Target, the bacterial UPF0235 protein A3B37_02380: MKISVAVKTGAREERIEEILPSEYRVSVRERPIAGKANAAVVRALAAYFAVPQSAVSIRTGHTGRRKIIEIHTSP

Starting antibody Fv: VH: EVQLVQSGAEVKKPGESLKISCKGSGYNFSQGNIGWVRQMPGKGLEWMGIIYIFYSKIRYSPSFQGQVTISADKSITTAYLQWSSLKASDTAMYYCARLDHQKGFDYWGQGTLVTVSS VL: DIVMTQTPLSSPVTLGQPASISCRSSQSLVDKFGINYLSWLQQRPGQPPRLLIYDASNRASGVPDRFSGSGAGTDFTLKISRVEAEDVGVYYCMQRMQEPYTFGGGTKVEIK

Modelled complex:
Amino acid sequence: MKISVAVKTGAREERIEEILPSEYRVSVRERPIAGKANAAVVRALAAYFAVPQSAVSIRTGHTGRRKIIEIHTSP
Amino acid sequence: EVQLVQSGAEVKKPGESLKISCKGSGYNFSQGNIGWVRQMPGKGLEWMGIIYIFYSKIRYSPSFQGQVTISADKSITTAYLQWSSLKASDTAMYYCARLDHQKGFDYWGQGTLVTVSS
Amino acid sequence: DIVMTQTPLSSPVTLGQPASISCRSSQSLVDKFGINYLSWLQQRPGQPPRLLIYDASNRASGVPDRFSGSGAGTDFTLKISRVEAEDVGVYYCMQRMQEPYTFGGGTKVEIK
């Protein structure tokens, strides 16, 4: 499934908020340093959707705050 | 298997408090979400609200905001629906249901009948 | 709030014959990725609701293939190709596109 994610970096706590079924707001503690914030977003979404991290892929917006993310859910 | 087991039927008087439960098993409760649905006698289904268990976030239907409290206890894998002061109009069947992010409300509890009468 | 309108209110059907239930939403249920957040639920007499169809057309686990869902946007249909005695009950459509989640008024399927 695909979702749109708005990312807040450098947050005091990790948080995921569902706005719509396909639209999420994700806060991570990591600063917006290349790769670290993205890795934190992937870890947080994997935990939230109960999937392996390898099932979470950033499709667009690797450098932006708004990302399209694909999540492969188990049957 | 995934199961949601609700507490037993209740007979109450107006003004009394009540807390009913929904115990989840057969899945990771912290990563499942629990919604509550009312069915008044002979009527359809009404979404009351949901608890997003992982971050303990609670959302209410505007029709039920301030009328009920939704909560959960992760240590015993149980969600709750509670009233501080019941009214006769609260007489209904109450269901809990698990929200799956892809499939929606895929597993339902057996229901808890609440009867409120003088 | 998204209003969900089901027709018919009652659908008496001869055993082995098809049944068709319509659900219309007051707002589009399709997201930017083409997914329709429309579910069909079955409630047999004296039982809790059961998920039949999710995303307008996907059968839930254990649901017989005589049940099919179709439609997109604001118009959706549940079909039972050959009604069996165990299919008696009330069928609800439900939207999960936006809060508050809302249900259709229900369609009673019964054997005539």

The site spans target strands carrying Lys2, Ile3, Arg15 to Leu20 and Ile68, a loop at Pro21 and Ser22, and a helix at Ala47 to Phe49. Antibody residues are marked VH or VL and numbered sequentially along each chain; unmarked residues are the target's. All structures and binding effects here are computed estimates, presumably reasonable but unmeasured.

## Variant 1

Is VH phenylalanine 54 to tyrosine an upgrade over the starting design?

Prediction: No, it's a sideways move. In CDR-H2, VH Phe54 rests against Ala47 and Tyr48. Tyrosine keeps only Ala47, and the salt bridge from VH Lys57 to Glu17 also disappears. The added hydroxyl brings no apparent benefit, so phenylalanine stays.

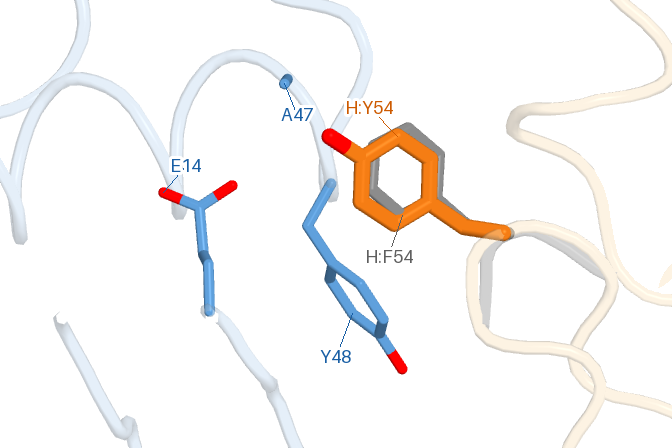
VH phenylalanine 54 (gray) to tyrosine (orange), with target Glu14, Ala47 and Tyr48 in blue. The close-ups each come from a single predicted structure, whose polar contacts are dashed; the text goes by what most predictions agree on, which may be fewer bonds.

## Variant 2

What's the verdict on VH histidine 101 to phenylalanine?

Prediction: Unfavourable, with weaker binding expected. In CDR-H3, VH His101 lies against Tyr48 and Phe49. The variant cannot be placed reliably, so it is only an inference that the larger rigid ring fits poorly.

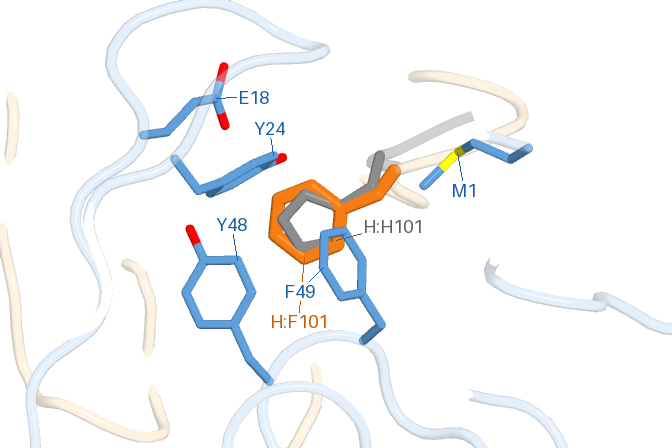
VH histidine 101 to phenylalanine, with target Tyr24, Tyr48 and Phe49.

## Variant 3

Gain, loss or no change from VL phenylalanine 33 to tyrosine plus VL tyrosine 37 to alanine?

Prediction: A large loss. In CDR-L1, VL Phe33 nestles among Lys2, Ile3, Ser22 and Ile68, while VL Tyr37 covers Pro21. The new contacts are uncertain. Burying a hydroxyl or uncovering the proline could each hurt, but their effects cannot be separated.

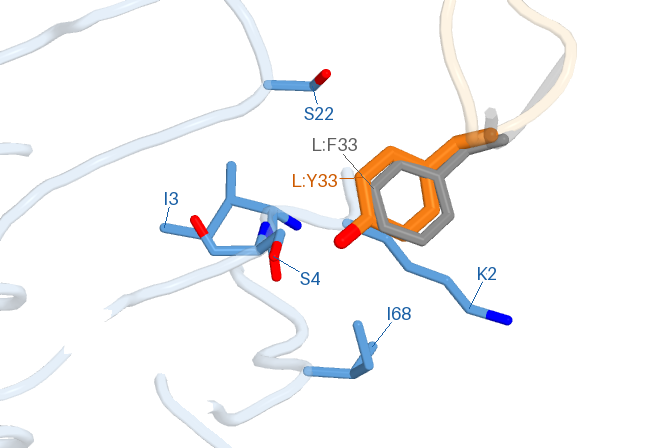
VL phenylalanine 33 to tyrosine, overlaid on the earlier pose, with target Lys2, Ile3, Ser22 and Ile68.

## Variant 4

Is VH tyrosine 55 to arginine, with VL phenylalanine 33 to isoleucine, an upgrade?

Prediction: No, it's a steep downgrade. VH Tyr55, in CDR-H2, contacts Arg15, Ile16 and Tyr48. With its ring and that of VL Phe33 gone, no dependable pose emerges. Lost packing or a positive charge near Arg15 may contribute, though neither mutation can be singled out.

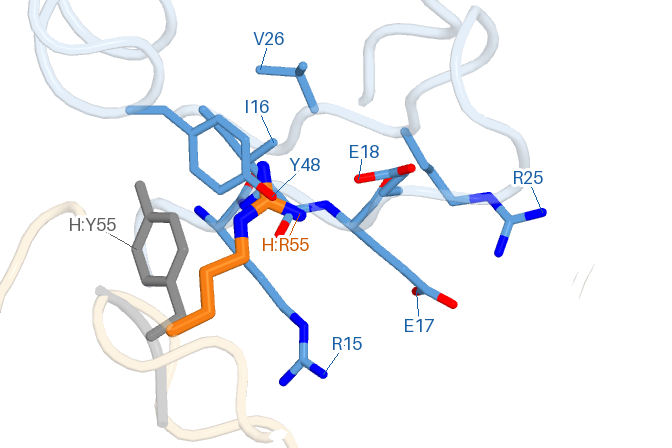
VH tyrosine 55 to arginine, overlaid on the earlier pose, with target Arg15, Ile16 and Tyr48.

## Variant 5

What's the verdict on VH tyrosine 55 to phenylalanine?

Prediction: Unfavourable, as modelled binding weakens. Only the hydroxyl goes, yet the ring's placement against Arg15, Ile16 and Tyr48 becomes uncertain. Tyrosine's polar tip may suit this partly charged patch, although no specific hydrogen bond explains the loss.

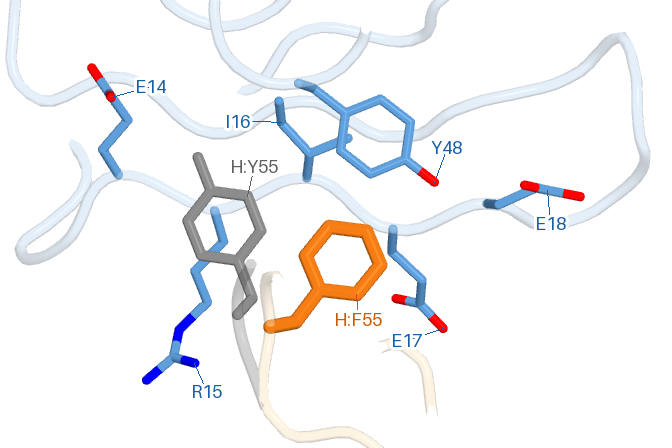
VH tyrosine 55 to phenylalanine, with target Arg15, Ile16 and Tyr48.

## Variant 6

Gain, loss or no change from VL aspartate 31 to glutamate?

Prediction: Loss. VL Asp31, in CDR-L1, touches Ser22 and hydrogen-bonds to it. Glutamate preserves the charge but leaves the pose in doubt. Its extra carbon may carry the carboxylate past the serine.

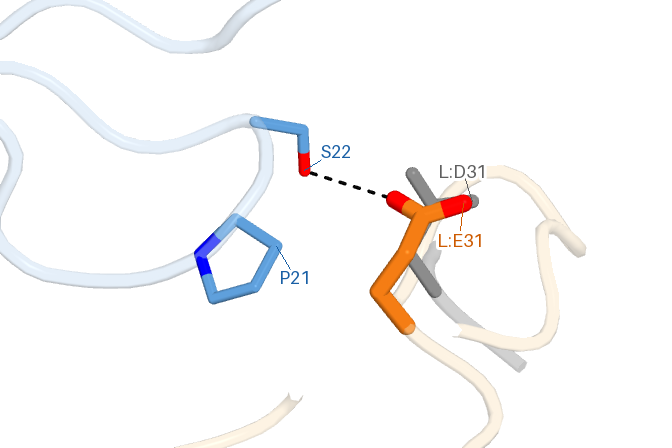
VL aspartate 31 to glutamate, with target Pro21 and Ser22.

## Variant 7

Is VL phenylalanine 33 to leucine an upgrade?

Prediction: No, it's a large downgrade. Phenylalanine spans Lys2, Ile3, Ser22 and Ile68, whereas leucine yields no trustworthy arrangement. This single mutation suggests that hydrophobicity is not enough and that the ring's size and flatness matter.

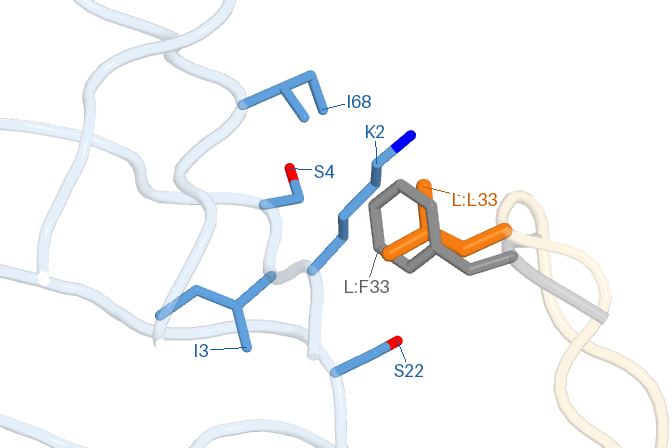
VL phenylalanine 33 to leucine, with target Lys2, Ile3, Ser22 and Ile68.

## Variant 8

What's the verdict on VH lysine 57 to aspartate?

Prediction: Favourable, with much better computed binding. This CDR-H2 position trades a salt bridge with Glu17 for one with Arg15, and VH Arg59 gains a hydrogen bond to the Glu18 backbone. An acid beside VH Arg59 probably matches this strand's mixed charges better than a second base does. The variant replaces the starting design as the best design so far.

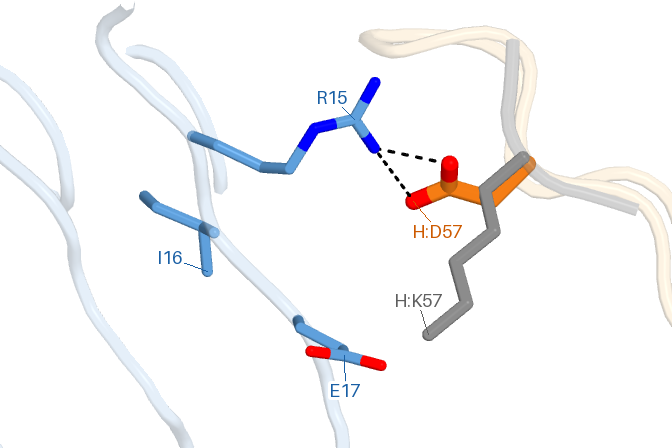
VH lysine 57 to aspartate, with target Arg15, Ile16 and Glu17.

## Variant 9

Gain, loss or no change from VL glutamate 99 to arginine?

Prediction: A large gain. VL Glu99, in CDR-L3, has no stable partner on the target. Arginine forms a salt bridge with Glu18 and hydrogen-bonds to its backbone. VH Tyr52 also gains a hydrogen bond to Glu18, while VH Arg59 leaves that backbone for a salt bridge with Glu17. Giving each acid a positive partner plausibly explains the gain, and the mutation is carried forward.

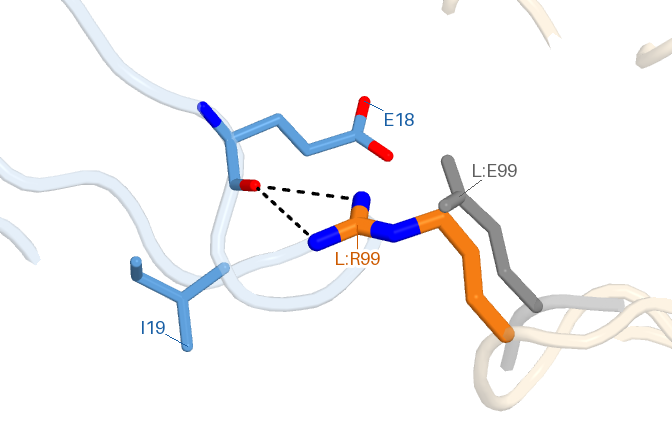
VL glutamate 99 to arginine, with target Glu18 and Ile19.

## Variant 10

Is VH histidine 101 to aspartate an upgrade over the best design so far?

Prediction: No, it's a severe downgrade. VH His101 now hydrogen-bonds to Tyr24 besides touching Tyr48 and Phe49. Aspartate keeps only Phe49 and sits near Glu18, so charge repulsion probably compounds the lost contacts.

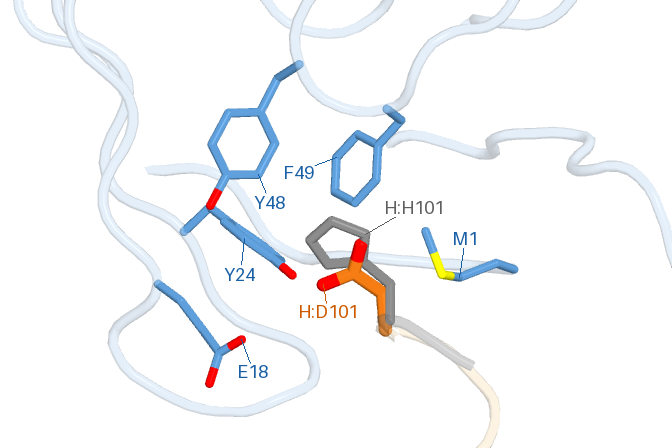
VH histidine 101 to aspartate, with target Glu18, Tyr24, Tyr48 and Phe49.

## Variant 11

What's the verdict on VL arginine 96 to valine?

Prediction: Unfavourable, with weaker binding expected. Either side chain at this CDR-L3 position only grazes Pro21, so the contacts do not explain the loss.

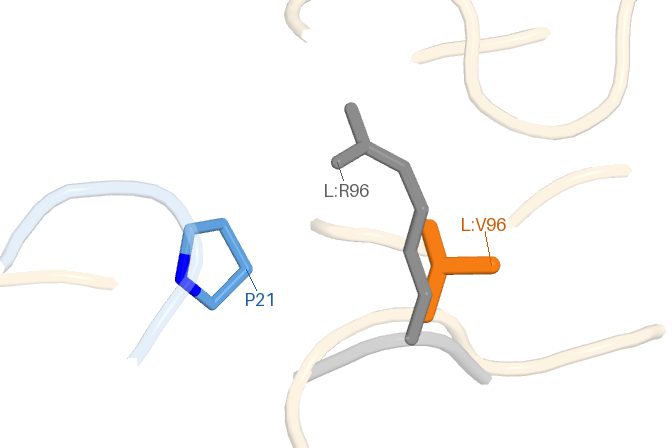
VL arginine 96 to valine, with target Pro21.

## Variant 12

Gain, loss or no change from VH arginine 59 to tyrosine?

Prediction: Essentially no change. This CDR-H2 residue's salt bridge with Glu17 becomes a hydrogen bond. A neutral donor apparently serves about as well, and arginine stays.

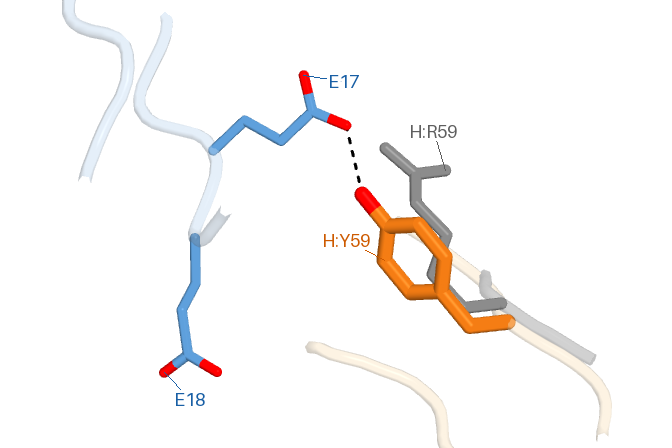
VH arginine 59 to tyrosine, with target Glu17 and Glu18.

## Variant 13

Is VH arginine 59 to lysine an upgrade?

Prediction: No, it's a sideways move. Lysine preserves the salt bridge with Glu17, probably why little changes. VL Asp31 also settles against Ser22, without evident benefit. Arginine is retained.

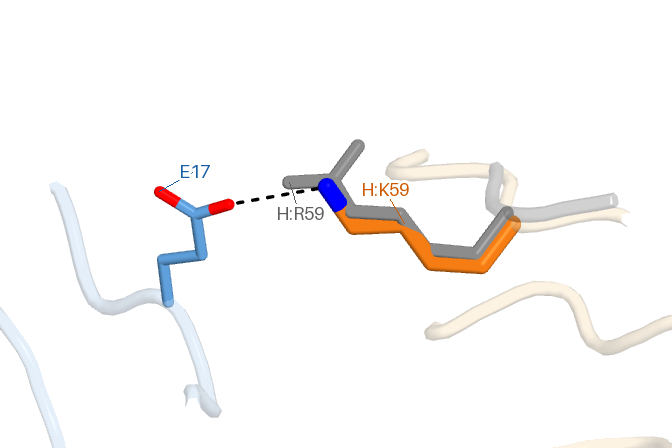
VH arginine 59 to lysine, with target Glu17.

## Variant 14

What's the verdict on VH aspartate 57 to tryptophan?

Prediction: Unfavourable, as computed binding falls. Tryptophan gives up the Arg15 salt bridge to lie against Glu17 and Glu18. Hydrogen bonds from VH Tyr52 to Glu18 and from VH His101 to Tyr24 also vanish. Bulk seems a poor substitute for these polar contacts.

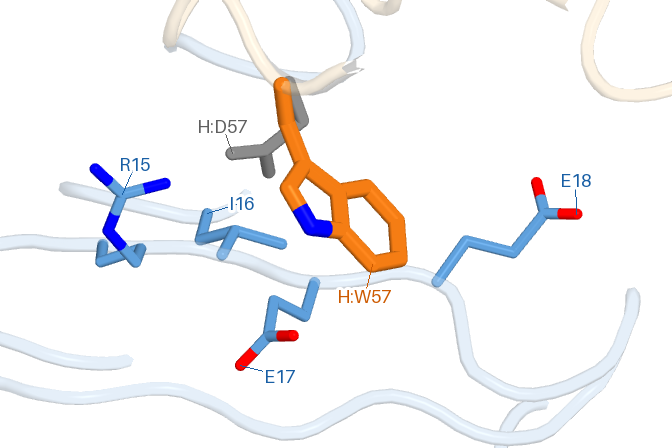
VH aspartate 57 to tryptophan, with target Arg15, Glu17 and Glu18.

## Variant 15

Gain, loss or no change from VH glutamine 31 to serine plus VH histidine 101 to leucine?

Prediction: Gain. In CDR-H1, serine keeps glutamine's contact with Ala50 and adds a hydrogen bond to the Tyr48 backbone. Leucine loses histidine's Tyr24 hydrogen bond and Tyr48 contact, but tucks among Met1, Tyr24, Phe49 and Ile71. Its branched chain may fit this hydrophobic pocket better than phenylalanine's ring. Neither mutation is tested alone, so the credit cannot be divided. Both are kept.

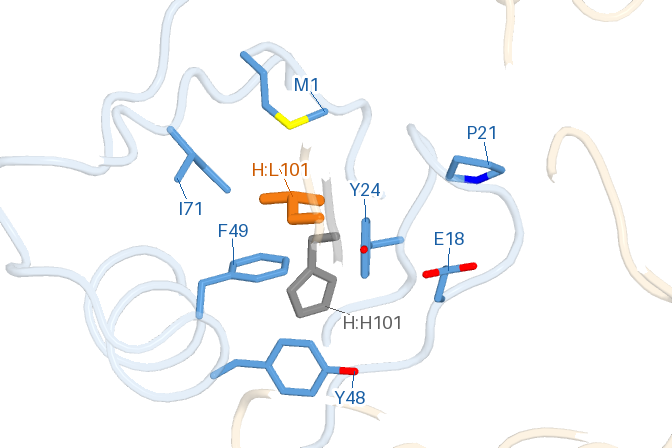
VH histidine 101 to leucine, with target Met1, Tyr24, Phe49 and Ile71.

## Variant 16

Is VH asparagine 33 to isoleucine, with VH tyrosine 55 to aspartate, an upgrade?

Prediction: No, it's a major downgrade. VH Asn33, in CDR-H1, only brushes Tyr48, whereas VH Tyr55 now contacts Glu14, Arg15, Ile16 and Tyr48. Neither replacement can be positioned with confidence. Losing the tyrosine is a plausible cause, but the isoleucine may contribute.

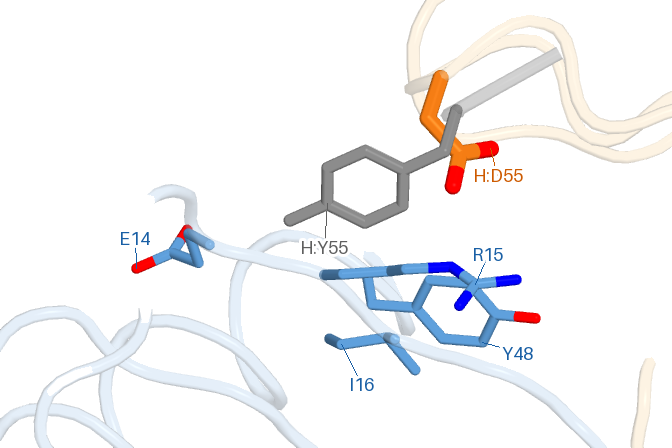
VH tyrosine 55 to aspartate, with target Glu14, Arg15, Ile16 and Tyr48.

## The best design and its interface

Variant 15 ranks highest, with far better predicted binding than the start. It differs from the start at VH Ser31, VH Asp57, VH Leu101 and VL Arg99.

Its sequence: VH: EVQLVQSGAEVKKPGESLKISCKGSGYNFSSGNIGWVRQMPGKGLEWMGIIYIFYSDIRYSPSFQGQVTISADKSITTAYLQWSSLKASDTAMYYCARLDLQKGFDYWGQGTLVTVSS VL: DIVMTQTPLSSPVTLGQPASISCRSSQSLVDKFGINYLSWLQQRPGQPPRLLIYDASNRASGVPDRFSGSGAGTDFTLKISRVEAEDVGVYYCMQRMQRPYTFGGGTKVEIK

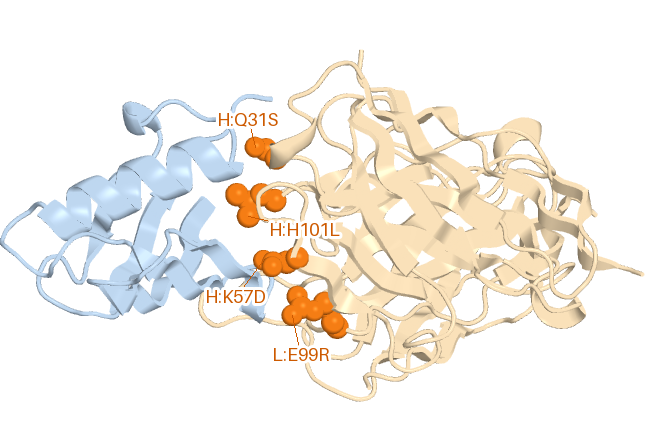
The final complex, with the target pale blue, the antibody pale orange and the changed side chains as orange spheres.

The predictions favor matching the charges along the target's Arg15 to Glu18 stretch. The largest gains come from an acid at VH 57 facing Arg15 and an arginine at VL 99 facing Glu18, which also takes hydrogen bonds from VH Tyr52 and VL Tyr101. VH 59 is more tolerant, with arginine, lysine or tyrosine each serving Glu17.

They also favor phenylalanine at VL 33, tyrosine at VH 55 and the short aspartate at VL 31 beside Ser22. Rings at VH 54 and VL 37 cover the helix and Pro21, respectively. Leucine at VH 101, in the hydrophobic pocket, is preferred together with serine at VH 31, by the helix backbone.

The predictions argue against aspartate or phenylalanine at VH 101, tryptophan at VH 57, leucine at VL 33 and valine at VL 96. Even conservative changes, such as removing the hydroxyl of VH Tyr55 or lengthening VL Asp31, are expected to weaken binding.